Engineer: The target is ubiquitin-related modifier 1 (Urm1) from a Sordariomycetidae fungus, and the binder is a 63-residue minibinder. What chemical problem does this site pose?
Target sequence: MSPDAAASSTVSQAVVPPPTAHPAATAAAAAAAATPPSEKQHAPTLGIVVEFSGGLEMLFSHQVRHQLALPNADDQGSPATIAFLIGYLCRHAMKDARRHLFVLDGHLRPGILVLINDADWELEGEEEYVIQPGDNILFVSTLHGG
Starting binder sequence: AARRRRRARAGLSREERREILIERLIRRLIDMYEDYQRDGKASREEVERQVIVIIELIIRVLR

This is the structural model for those sequences.
């Protein structure tokens, strides 16, 4: 049994999908739907720009501006939010061991400002904002609570 | 001015969002100055660097 099968139906050990109703196999979608399960196919991604300032760029190869192809969902299928992006950056873009300068206790370190398309993320839903194609996300480290 | 604030969370125009952000950035500068005066724990150089970062961000938002 492959994970692909488990992912595409809730495991079917139980036999459960009612195959009948689903001319899914049949529908034009059959072709499209027939293949989505392959983990070898690349998941859909969002083209976004991430910028760092205030010294944060040193954690990310000393590059201020990063063009990313961000997965549009996490491993559980939840939409890619700012919270997901933060974890993604730590796993895939951070090149410095000082992770605590960016994330503390599972959240963005206090004192880091976040702009989503030049608006304060507090107006957009903060870590729960669902990222859209073409978004520009800027992280700025400032002295806070000092 | 007060009416803009009442609408801060929903239905804001781009200009209103910009004004809100500028106000927050200015308040952060003020807070940094007050914390530096009160406490003095951050070095002068660090405070100055952070002030420059915030000013650059304000300039970006005003474009």
């Amino acid at each position: 049994m492959s994970p692909d099968a488990a992912a595409s139906s809730t495991v079917s050990q139980a036999v459960v999908p009612p195959p009948t109703a689903h001319p899914a196999a049949t529908a034009a979608a059959a072709a499209a739907a027939a293949t989505p399960p392959s983990e070898k196919q690349h998941a859909p991604t969002l083209g976004i720009v991430v910028e760092f300032s205030g010294g944060l760029e040193m954690l990310f190869s000393h590059q201020v501006r990063h063009q990313l192809a961000l997965p549009n969902a996490d491993d559980q299928g939840s939409p890619a939010t700012i919270a997901f992006l933060i974890g993604y950056l730590c796993r895939h873009a951070m090149k410095d061991a000082r992770r605590h300068l960016f994330v503390l206790d599972g959240h963005l370190r206090p004192g880091i400002l976040v702009l989503i398309n030049d608006a304060d993320w507090e107006l957009e839903g903060e870590e729960e904002y669902v990222i859209q194609p073409g978004d520009n996300i800027l992280f700025v480290s400032t002295l806070h609570g000092g | 001015a007060a009416r803009r604030r009442r609408r801060a969370r929903a239905g804001l125009s781009r200009e209103e969002r910009r004004e809100i952000l500028i106000e927050r950035l200015i308040r952060r500068l003020i807070d940094m100055y007050e914390d530096y005066q009160r406490d003095g724990k951050a070095s002068r150089e660090e405070v100055e660097r952070q002030v420059i970062v915030i000013i650059e961000l304000i300039i970006r938002v005003l474009r």

Analyst: It mixes two demands. The target offers greasy side chains, namely Leu113, Leu115, Leu123, Leu138 and Val140, but acids sit among them: Glu51, Asp118, Asp120, Glu122 and Glu124. A binder has to cover the grease without leaving the acids unanswered. Nearby, the target's Gly54 and Gly55 offer almost no side chain to hold, and Thr142 and Leu143 form a loop edge.

The starting binder answers with two helices. On the first, its Arg17 lies against the target's Leu123, Leu21 against Leu115 and Asp120, Arg24 pairs with Asp120 and Glu122, and Arg28 reaches Leu113 and Thr142. On the second, its Gln50 meets Thr142 and Leu143, Val53 meets Gly54, Leu57 meets Val140, and Arg60 pairs with Glu51 and Asp118 while also touching Asn136 and Leu138. The structures are modelled, and whether a change helps, hurts or preserves binding is also computed, not measured. Real binding remains unknown.

Engineer: Take the first variant: serine in place of Ala2, tyrosine in place of Val47 and phenylalanine in place of Arg49. In the starting binder, Ala2 and Arg49 touch nothing on the target, and Val47 only grazes the target's Leu143. What is the expected binding outcome?

Analyst: Likely improved relative to the start, by prediction, so this becomes the parent sequence. Phe49 now rests on the target's Gly54, and the binder's unchanged Met32 reaches Leu143. Ser2 and Tyr47 make no lasting contact. A flat aromatic ring probably suits a glycine surface better than a charged arginine does, but the three substitutions come together and none can be credited alone.

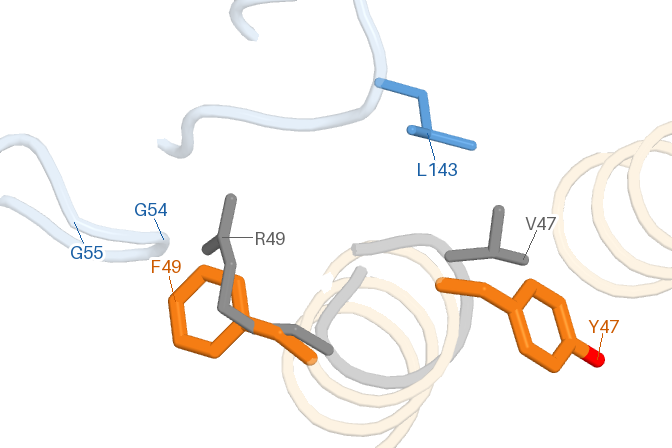
Phenylalanine in place of Arg49 and tyrosine in place of Val47, near the target's Gly54, Gly55 and Leu143; old side chains are gray, new ones orange and target residues blue. Throughout, dashed lines are the polar contacts of just the one model drawn; only those that persist from model to model count as bonds in the text.

Engineer: Now a single substitution, lysine in place of Arg24. The arginine pairs with the target's Asp120 and Glu122. Would this variant outcompete the parent sequence?

Analyst: Plausibly yes, according to the prediction, and it is carried forward. Lys24 keeps both charge pairs and also lies against Asp120. Elsewhere, the binder's Met32 loses Leu143 and Leu57 loses Leu115, so the contact list is not a clear gain. The safest inference is that this spot needs a positive charge, and that lysine supplies it at least as well as arginine.

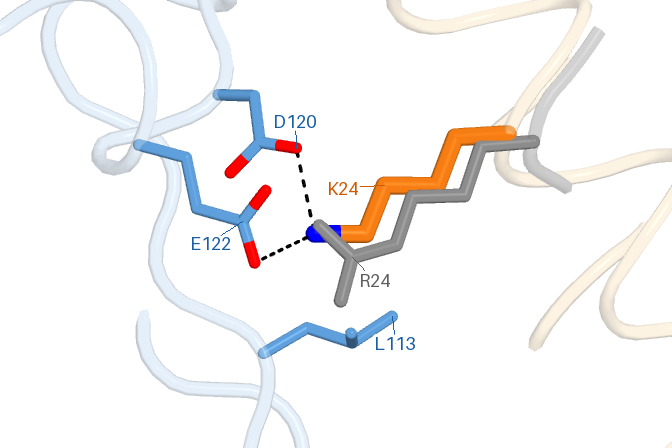
Lysine in place of Arg24, with the target's Leu113, Asp120 and Glu122.

Engineer: Next, histidine in place of Arg17 and tyrosine in place of Gln50. Arg17 touches the target's Ala119 and Leu123 and pairs with Glu124; Gln50 touches Thr142 and Leu143, with its side chain hydrogen-bonded to Leu143's backbone. How would this change the interaction?

Analyst: It likely wouldn't; the predicted binding is about the same, and the parent sequence stays. His17 keeps only Leu123. Tyr50 spreads over the target's Gly54, Ser141, Thr142 and Leu143, and the binder's Met32 and Ala42 also reach Leu143. The larger aromatic contact may offset the lost charge pair, though the two effects can't be separated.

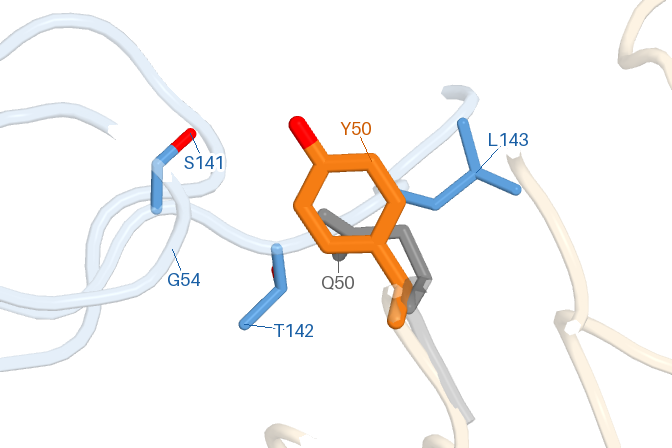
Tyrosine in place of Gln50, with the target's Gly54, Ser141, Thr142 and Leu143.

Engineer: Consider phenylalanine in place of Ile20, leucine in place of Phe49 and methionine in place of Leu57. The old residues lie on the target's Leu123, Gly54 and Val140, respectively. Is this an affinity-maturing change?

Analyst: No, it is predicted to erode affinity, and the parent sequence stays. Phe20 gains Asp120 and Glu122 beside Leu123, and Met57 gains Leu115 and Leu138 beside Val140. Leu49, however, loses Gly54, and the binder's Arg60 loses its hydrogen bond to Asn136. Losing the aromatic ring at 49 is one plausible cost, but the bundle doesn't prove it.

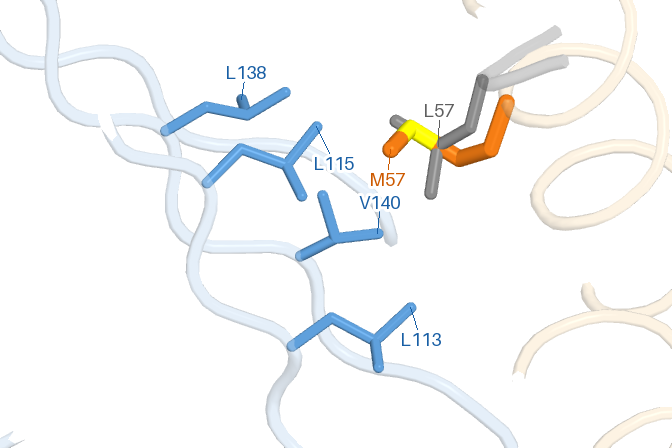
Methionine in place of Leu57, with the target's Leu113, Leu115, Leu138 and Val140.

Engineer: What about valine in place of Leu25, tryptophan in place of Tyr47 and leucine in place of Arg60? Leu25 and Tyr47 only brush the target's Leu113 and Leu143. Arg60 pairs with Glu51 and Asp118, hydrogen-bonds to Asn136 and touches Leu138. Is affinity pushed up or down?

Analyst: Down, and by a wide margin in the prediction; the parent sequence stays. The modelling settles on no dependable placement for this variant, so no new contacts can be described. Leucine can't answer two acids with a charge, which may be a large part of the loss, but the other two substitutions may contribute.

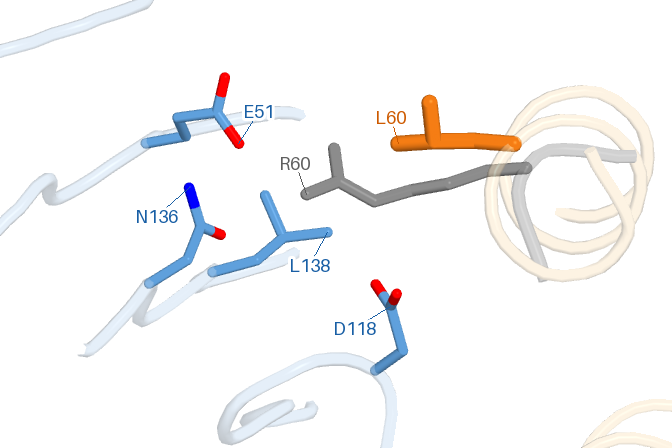
Leucine in place of Arg60, with the target's Glu51, Asp118, Asn136 and Leu138.

Engineer: Now lysine in place of Arg17 and methionine in place of Arg28. Arg17 touches the target's Ala119 and Leu123 and pairs with Glu124, while Arg28 hydrogen-bonds to Thr142. Does this give better affinity than the parent sequence has?

Analyst: Yes, better affinity is predicted, and this variant becomes the parent sequence. Lys17 reproduces all of the arginine's contacts. Met28 gives up the hydrogen bond but lies against both Leu113 and Thr142. An uncharged, greasy side chain plausibly suits Leu113, though the pair of substitutions shares the credit.

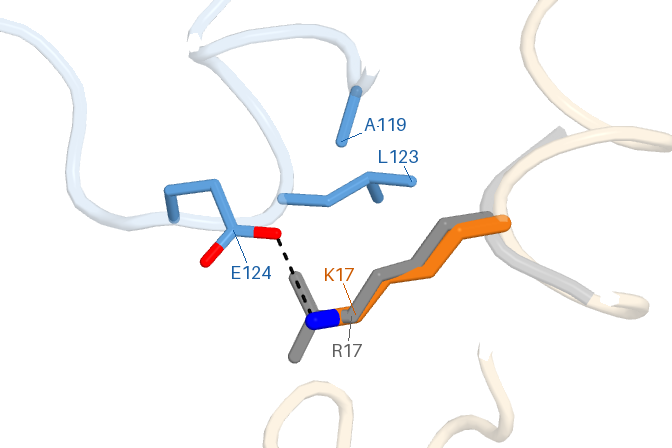
Lysine in place of Arg17, with the old binder laid onto the new pose and the target's Ala119, Leu123 and Glu124 drawn.

Engineer: Try tyrosine in place of Leu21, aspartate in place of Glu46 and phenylalanine in place of Leu57. Leu21 covers the target's Leu115, Leu57 covers Val140, and Glu46 touches nothing. What is the expected outcome?

Analyst: Likely impaired relative to the parent sequence, which stays; the predicted drop is large. Again no reliable placement emerges, so the new contacts are unknown. Bulky rings at 21 and 57 may not fit where leucines did, but nothing here separates them.

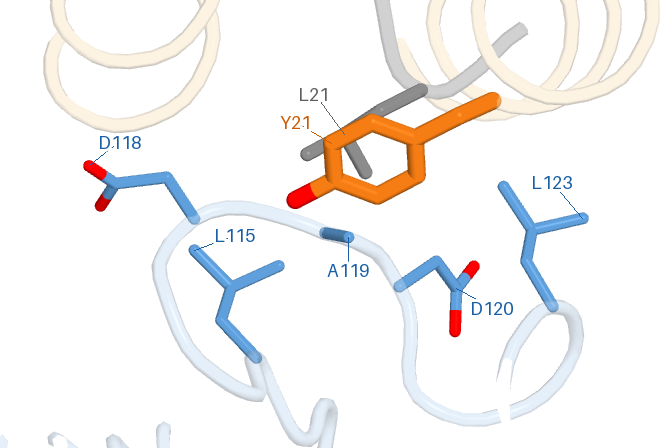
Tyrosine in place of Leu21, with the target's Leu115, Asp118, Ala119, Asp120 and Leu123.

Engineer: Next, glutamate in place of Lys17, tryptophan in place of Met28 and tyrosine in place of Glu46. Lys17 touches the target's Ala119 and Leu123 and pairs with Glu124; Met28 touches Leu113 and Thr142; Glu46 is idle. Would this variant outcompete the parent sequence?

Analyst: No, plausibly it would lose, and the predicted gap is large. The parent sequence stays. Glu17 keeps Leu123 but now faces Glu124, acid against acid. Trp28 keeps only Thr142, and the binder's Ile20 loses Leu123. Tyr46 does gain Leu143, including a side-chain hydrogen bond to its backbone. Charge repulsion at 17 is a likely contributor that this gain doesn't rescue.

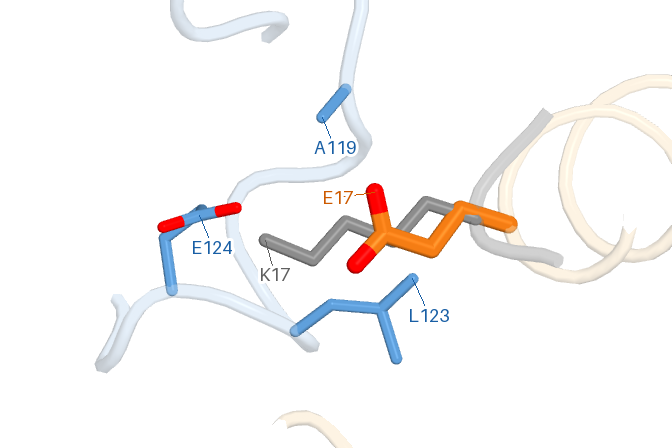
Glutamate in place of Lys17, with the target's Ala119, Leu123 and Glu124.

Engineer: Consider leucine in place of Lys24 and glycine in place of Arg60. Lys24 pairs with the target's Asp120 and Glu122; Arg60 pairs with Glu51 and Asp118 and also holds Asn136 and Leu138. How would this change the interaction?

Analyst: It would weaken it greatly, by prediction, and the parent sequence stays. Leu24 still touches Asp120 but carries no charge, and Gly60 touches nothing. Four acids lose their partners at once, a likely reason for the drop, though the shares of the two positions are unknown.

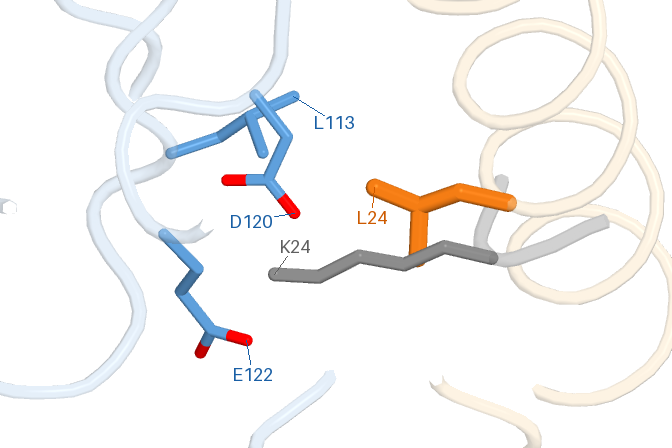
Leucine in place of Lys24, with the target's Leu113, Asp120 and Glu122.

Engineer: Here the variant has leucine in place of Glu56, valine in place of Arg60 and methionine in place of Val61. Glu56 is idle, Arg60 makes the contacts already described, and Val61 only skims the target's Asp118. Is it affinity-maturing?

Analyst: No, it is expected to erode affinity, so the parent sequence stays. The binder settles in a shifted position. Val60 and Leu56 touch nothing, Met61 rests on Asp118, and the binder's Met28 loses Leu113. Greasy contact with Asp118 probably can't replace arginine's charge.

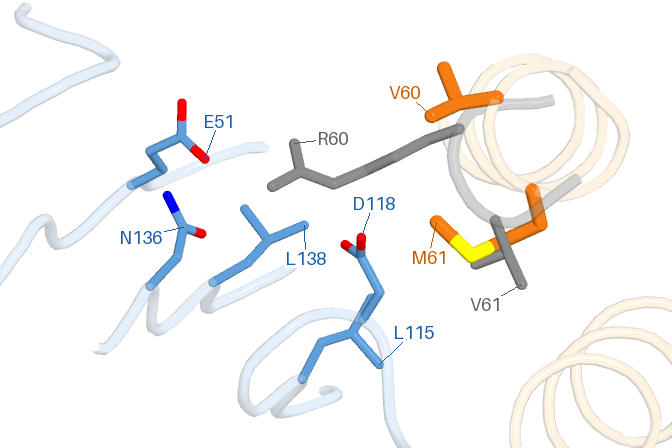
Valine in place of Arg60 and methionine in place of Val61, with the target's Glu51, Leu115, Asp118, Asn136 and Leu138.

Engineer: Now phenylalanine in place of Ile20, glutamate in place of Arg60 and leucine in place of Val61. Ile20 lies on the target's Leu123, Arg60 holds Glu51, Asp118, Asn136 and Leu138, and Val61 grazes Asp118. Up or down?

Analyst: Down, the prediction says, and the parent sequence stays. Phe20 spreads across Asp120, Glu122 and Leu123, and Leu61 rests on Asp118, yet Glu60 makes no lasting contact. An acid at 60 is poorly matched to the target's acids, which may outweigh the added contacts.

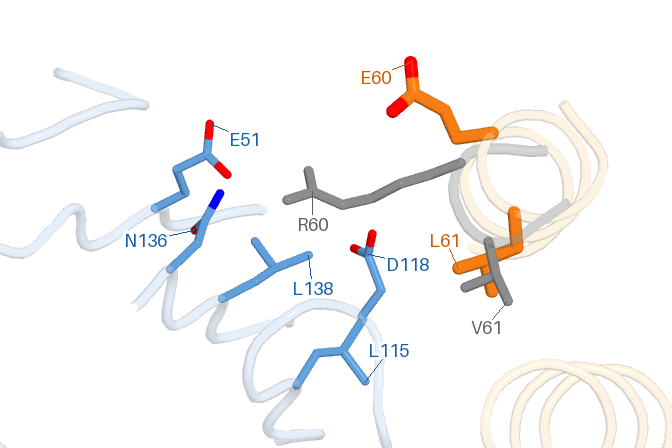
Glutamate in place of Arg60 and leucine in place of Val61, with the target's Glu51, Leu115, Asp118, Asn136 and Leu138.

Engineer: What of phenylalanine in place of Leu25, valine in place of Leu57 and asparagine in place of Arg60? Leu25 skims the target's Leu113, Leu57 lies on Val140, and Arg60 holds its usual two acids, Asn136 and Leu138. Does this give better affinity?

Analyst: No, much poorer affinity is predicted; the parent sequence stays. Phe25 now sits firmly on Leu113, and Val57 touches both Leu138 and Val140, but Asn60 reaches nothing. Asparagine is polar but uncharged, so polarity alone probably doesn't meet the need at 60.

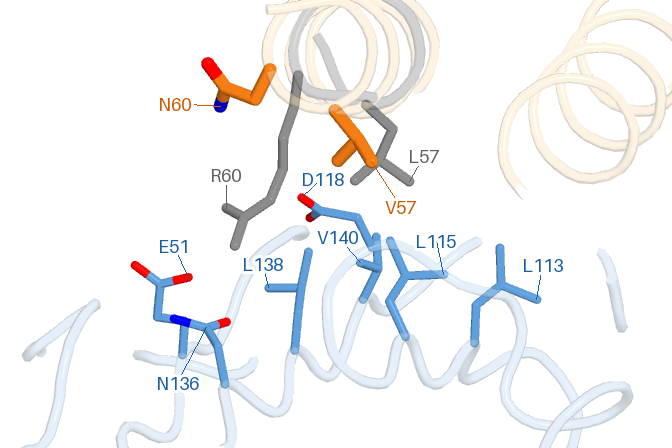
Valine in place of Leu57 and asparagine in place of Arg60, with the target's Glu51, Leu113, Leu115, Asp118, Asn136, Leu138 and Val140.

Engineer: Take asparagine in place of Leu21 and leucine in place of Gln50. Leu21 covers the target's Leu115, and Gln50's side chain hydrogen-bonds to Leu143's backbone. What is the expected outcome?

Analyst: Likely impaired relative to the parent sequence, and severely so in the prediction. The parent stays. Asn21 touches Asp120 and its side chain hydrogen-bonds to Asp118's backbone, while Leu50 touches Thr142. The binder's Leu12 loses Leu123. A polar side chain at 21 probably leaves the greasy Leu115 poorly covered.

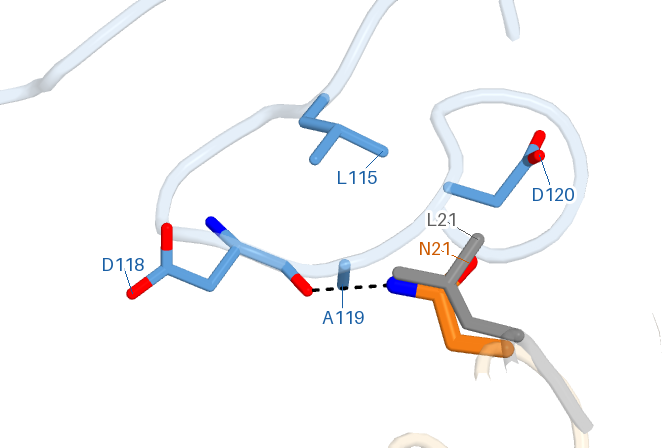
Asparagine in place of Leu21, with the target's Leu115, Asp118, Ala119 and Asp120.

Engineer: Next, methionine in place of Lys17 and lysine in place of Leu21. Lys17 touches the target's Ala119 and Leu123 and pairs with Glu124; Leu21 covers Leu115. Would this variant outcompete the parent sequence?

Analyst: No, plausibly it would lose by a wide predicted margin, and the parent sequence stays. Met17 touches Glu122 and Leu123, and Lys21 pairs with Asp120. The binder's Arg14 picks up Glu124, and its Leu57 and Arg60 move onto Leu115. Against that, Lys24 loses its pair with Asp120, and Leu12 and Ile20 both lose Leu123. The new charge at 21 seems to compete for an acid already served, at the expense of greasy contact.

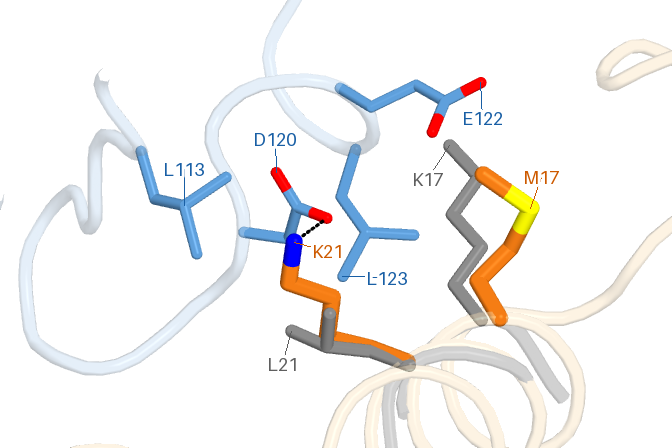
Methionine in place of Lys17 and lysine in place of Leu21, with the old binder laid onto the new pose and the target's Leu113, Asp120, Glu122 and Leu123 drawn.

Engineer: Consider isoleucine in place of Met28, valine in place of Glu56 and asparagine in place of Val61. Met28 touches the target's Leu113 and Thr142, Glu56 is idle, and Val61 grazes Asp118. How would this change the interaction?

Analyst: It would weaken it, by prediction, so the parent sequence stays. Ile28 only skims Leu113, Val56 is idle, and Asn61 still grazes Asp118. The binder's Lys24 gains Leu113 and Gln50's side chain hydrogen-bonds to Gly54's backbone, but Arg60 keeps only its pair with Glu51. The weaker contact at 28 and the loosened Arg60 both fit the result; which substitution loosens Arg60 is unclear.

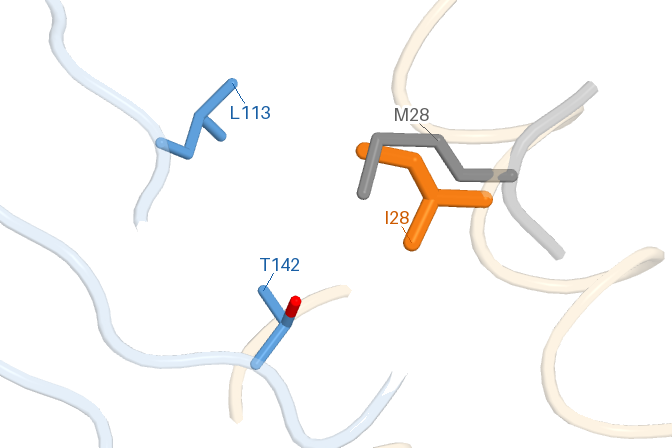
Isoleucine in place of Met28, with the target's Leu113 and Thr142.

Engineer: Now leucine in place of Lys24, tryptophan in place of Phe49 and threonine in place of Val61. Lys24 pairs with the target's Asp120 and Glu122, Phe49 lies on Gly54, and Val61 grazes Asp118. Is this affinity-maturing?

Analyst: No, affinity is predicted to erode, and the parent sequence stays. Trp49 still covers Gly54 and Thr61 still grazes Asp118, but Leu24 only brushes Leu113 and Asp120. The lost charge at 24 is the likeliest reason, though tryptophan's extra bulk can't be cleared.

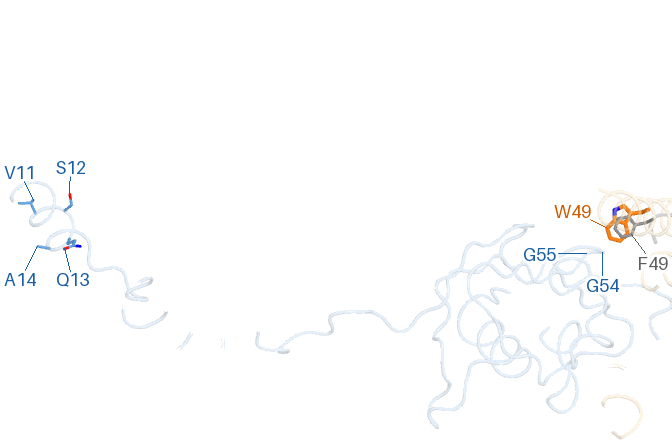
Tryptophan in place of Phe49, with the target's Val11, Ser12, Gln13, Ala14, Gly54 and Gly55.

Engineer: What about leucine in place of Ile20, threonine in place of Ile54 and isoleucine in place of Leu57? Ile20 lies on the target's Leu123, Ile54 skims Thr142, and Leu57 lies on Val140. Up or down?

Analyst: Neither direction, it seems; predicted affinity is about equal, and the parent sequence stays. Leu20 and Ile57 keep the old contacts, while Thr54 touches nothing. The binder's Lys17 also leans on Glu124, and Met28 loses Leu113. Swapping greasy residues of similar size probably changes little here.

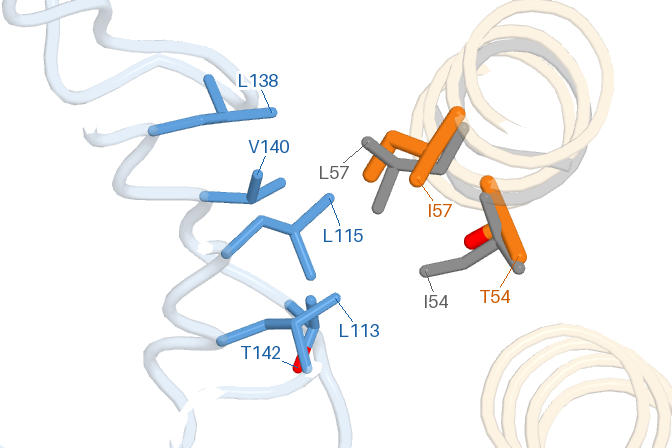
Isoleucine in place of Leu57 and threonine in place of Ile54, with the target's Leu113, Leu115, Leu138, Val140 and Thr142.

Engineer: Then threonine in place of Asp35 and tyrosine in place of Phe49. Asp35 is idle and Phe49 lies on the target's Gly54. Does this give better affinity than the parent sequence has?

Analyst: No, about equal affinity is predicted, and the parent sequence stays. Tyr49 keeps Gly54 and adds a side-chain hydrogen bond to Gly55's backbone; Thr35 is idle, and the binder's Lys17 leans on Glu124. The aromatic ring is retained, which may be why little changes, though the contacts don't explain why the added hydrogen bond brings no gain.

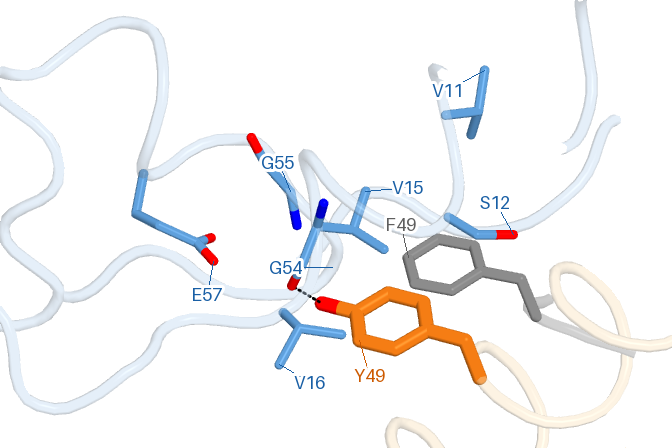
Tyrosine in place of Phe49, with the target's Val11, Ser12, Val15, Val16, Gly54, Gly55 and Glu57.

Engineer: Which design stands as the overall best, and what does this target want from a binder?

Analyst: The best is the parent sequence carrying Ser2, Lys17, Lys24, Met28, Tyr47 and Phe49, predicted to bind far better than the start.
Final binder sequence: ASRRRRRARAGLSREEKREILIEKLIRMLIDMYEDYQRDGKASREEYEFQVIVIIELIIRVLR

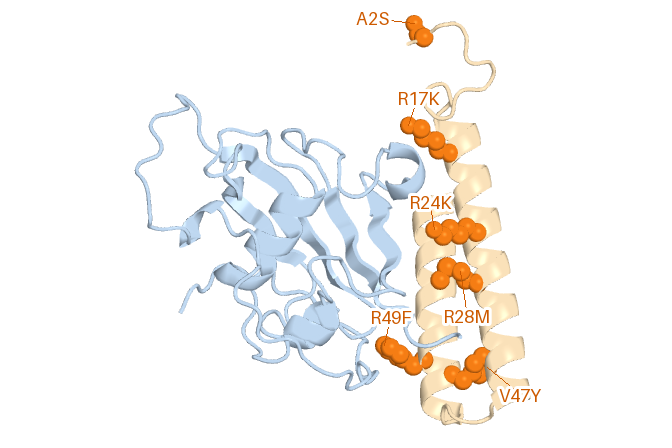
The whole final complex, with the target pale blue, the binder pale orange and the side chains that differ from the start shown as orange spheres.

Analyst: The predictions favor positive charge where the target is acidic. Binder position 24 favors lysine, which beats arginine in a direct comparison, and both variants with leucine there lose. Position 60 favors arginine: leucine, glycine, valine, glutamate and asparagine all appear in losing variants, always with other substitutions. Position 17 favors lysine or arginine facing Glu124. Glutamate there looks risky, while histidine appears in a variant that holds level.

Between the charges, the predictions favor grease. Leucine at 21 covers the target's Leu115, and tyrosine, asparagine and lysine there all come with large predicted losses. Position 57 favors leucine or isoleucine against Val140, and position 20 isoleucine or leucine against Leu123. Methionine at 28 looks better suited to Leu113 and Thr142 than isoleucine or tryptophan. At 49, phenylalanine or tyrosine suits the target's Gly54, whereas leucine loses that contact. Gln50 and Val53 complete the second helix's contacts; tyrosine at 50 is tolerated in its one trial.

What to avoid is trading a charge pair for greasy contact beside an acid, or putting a polar or charged side chain over Leu115. Most of these lessons come from combined substitutions, so they are leanings for each position, not proofs.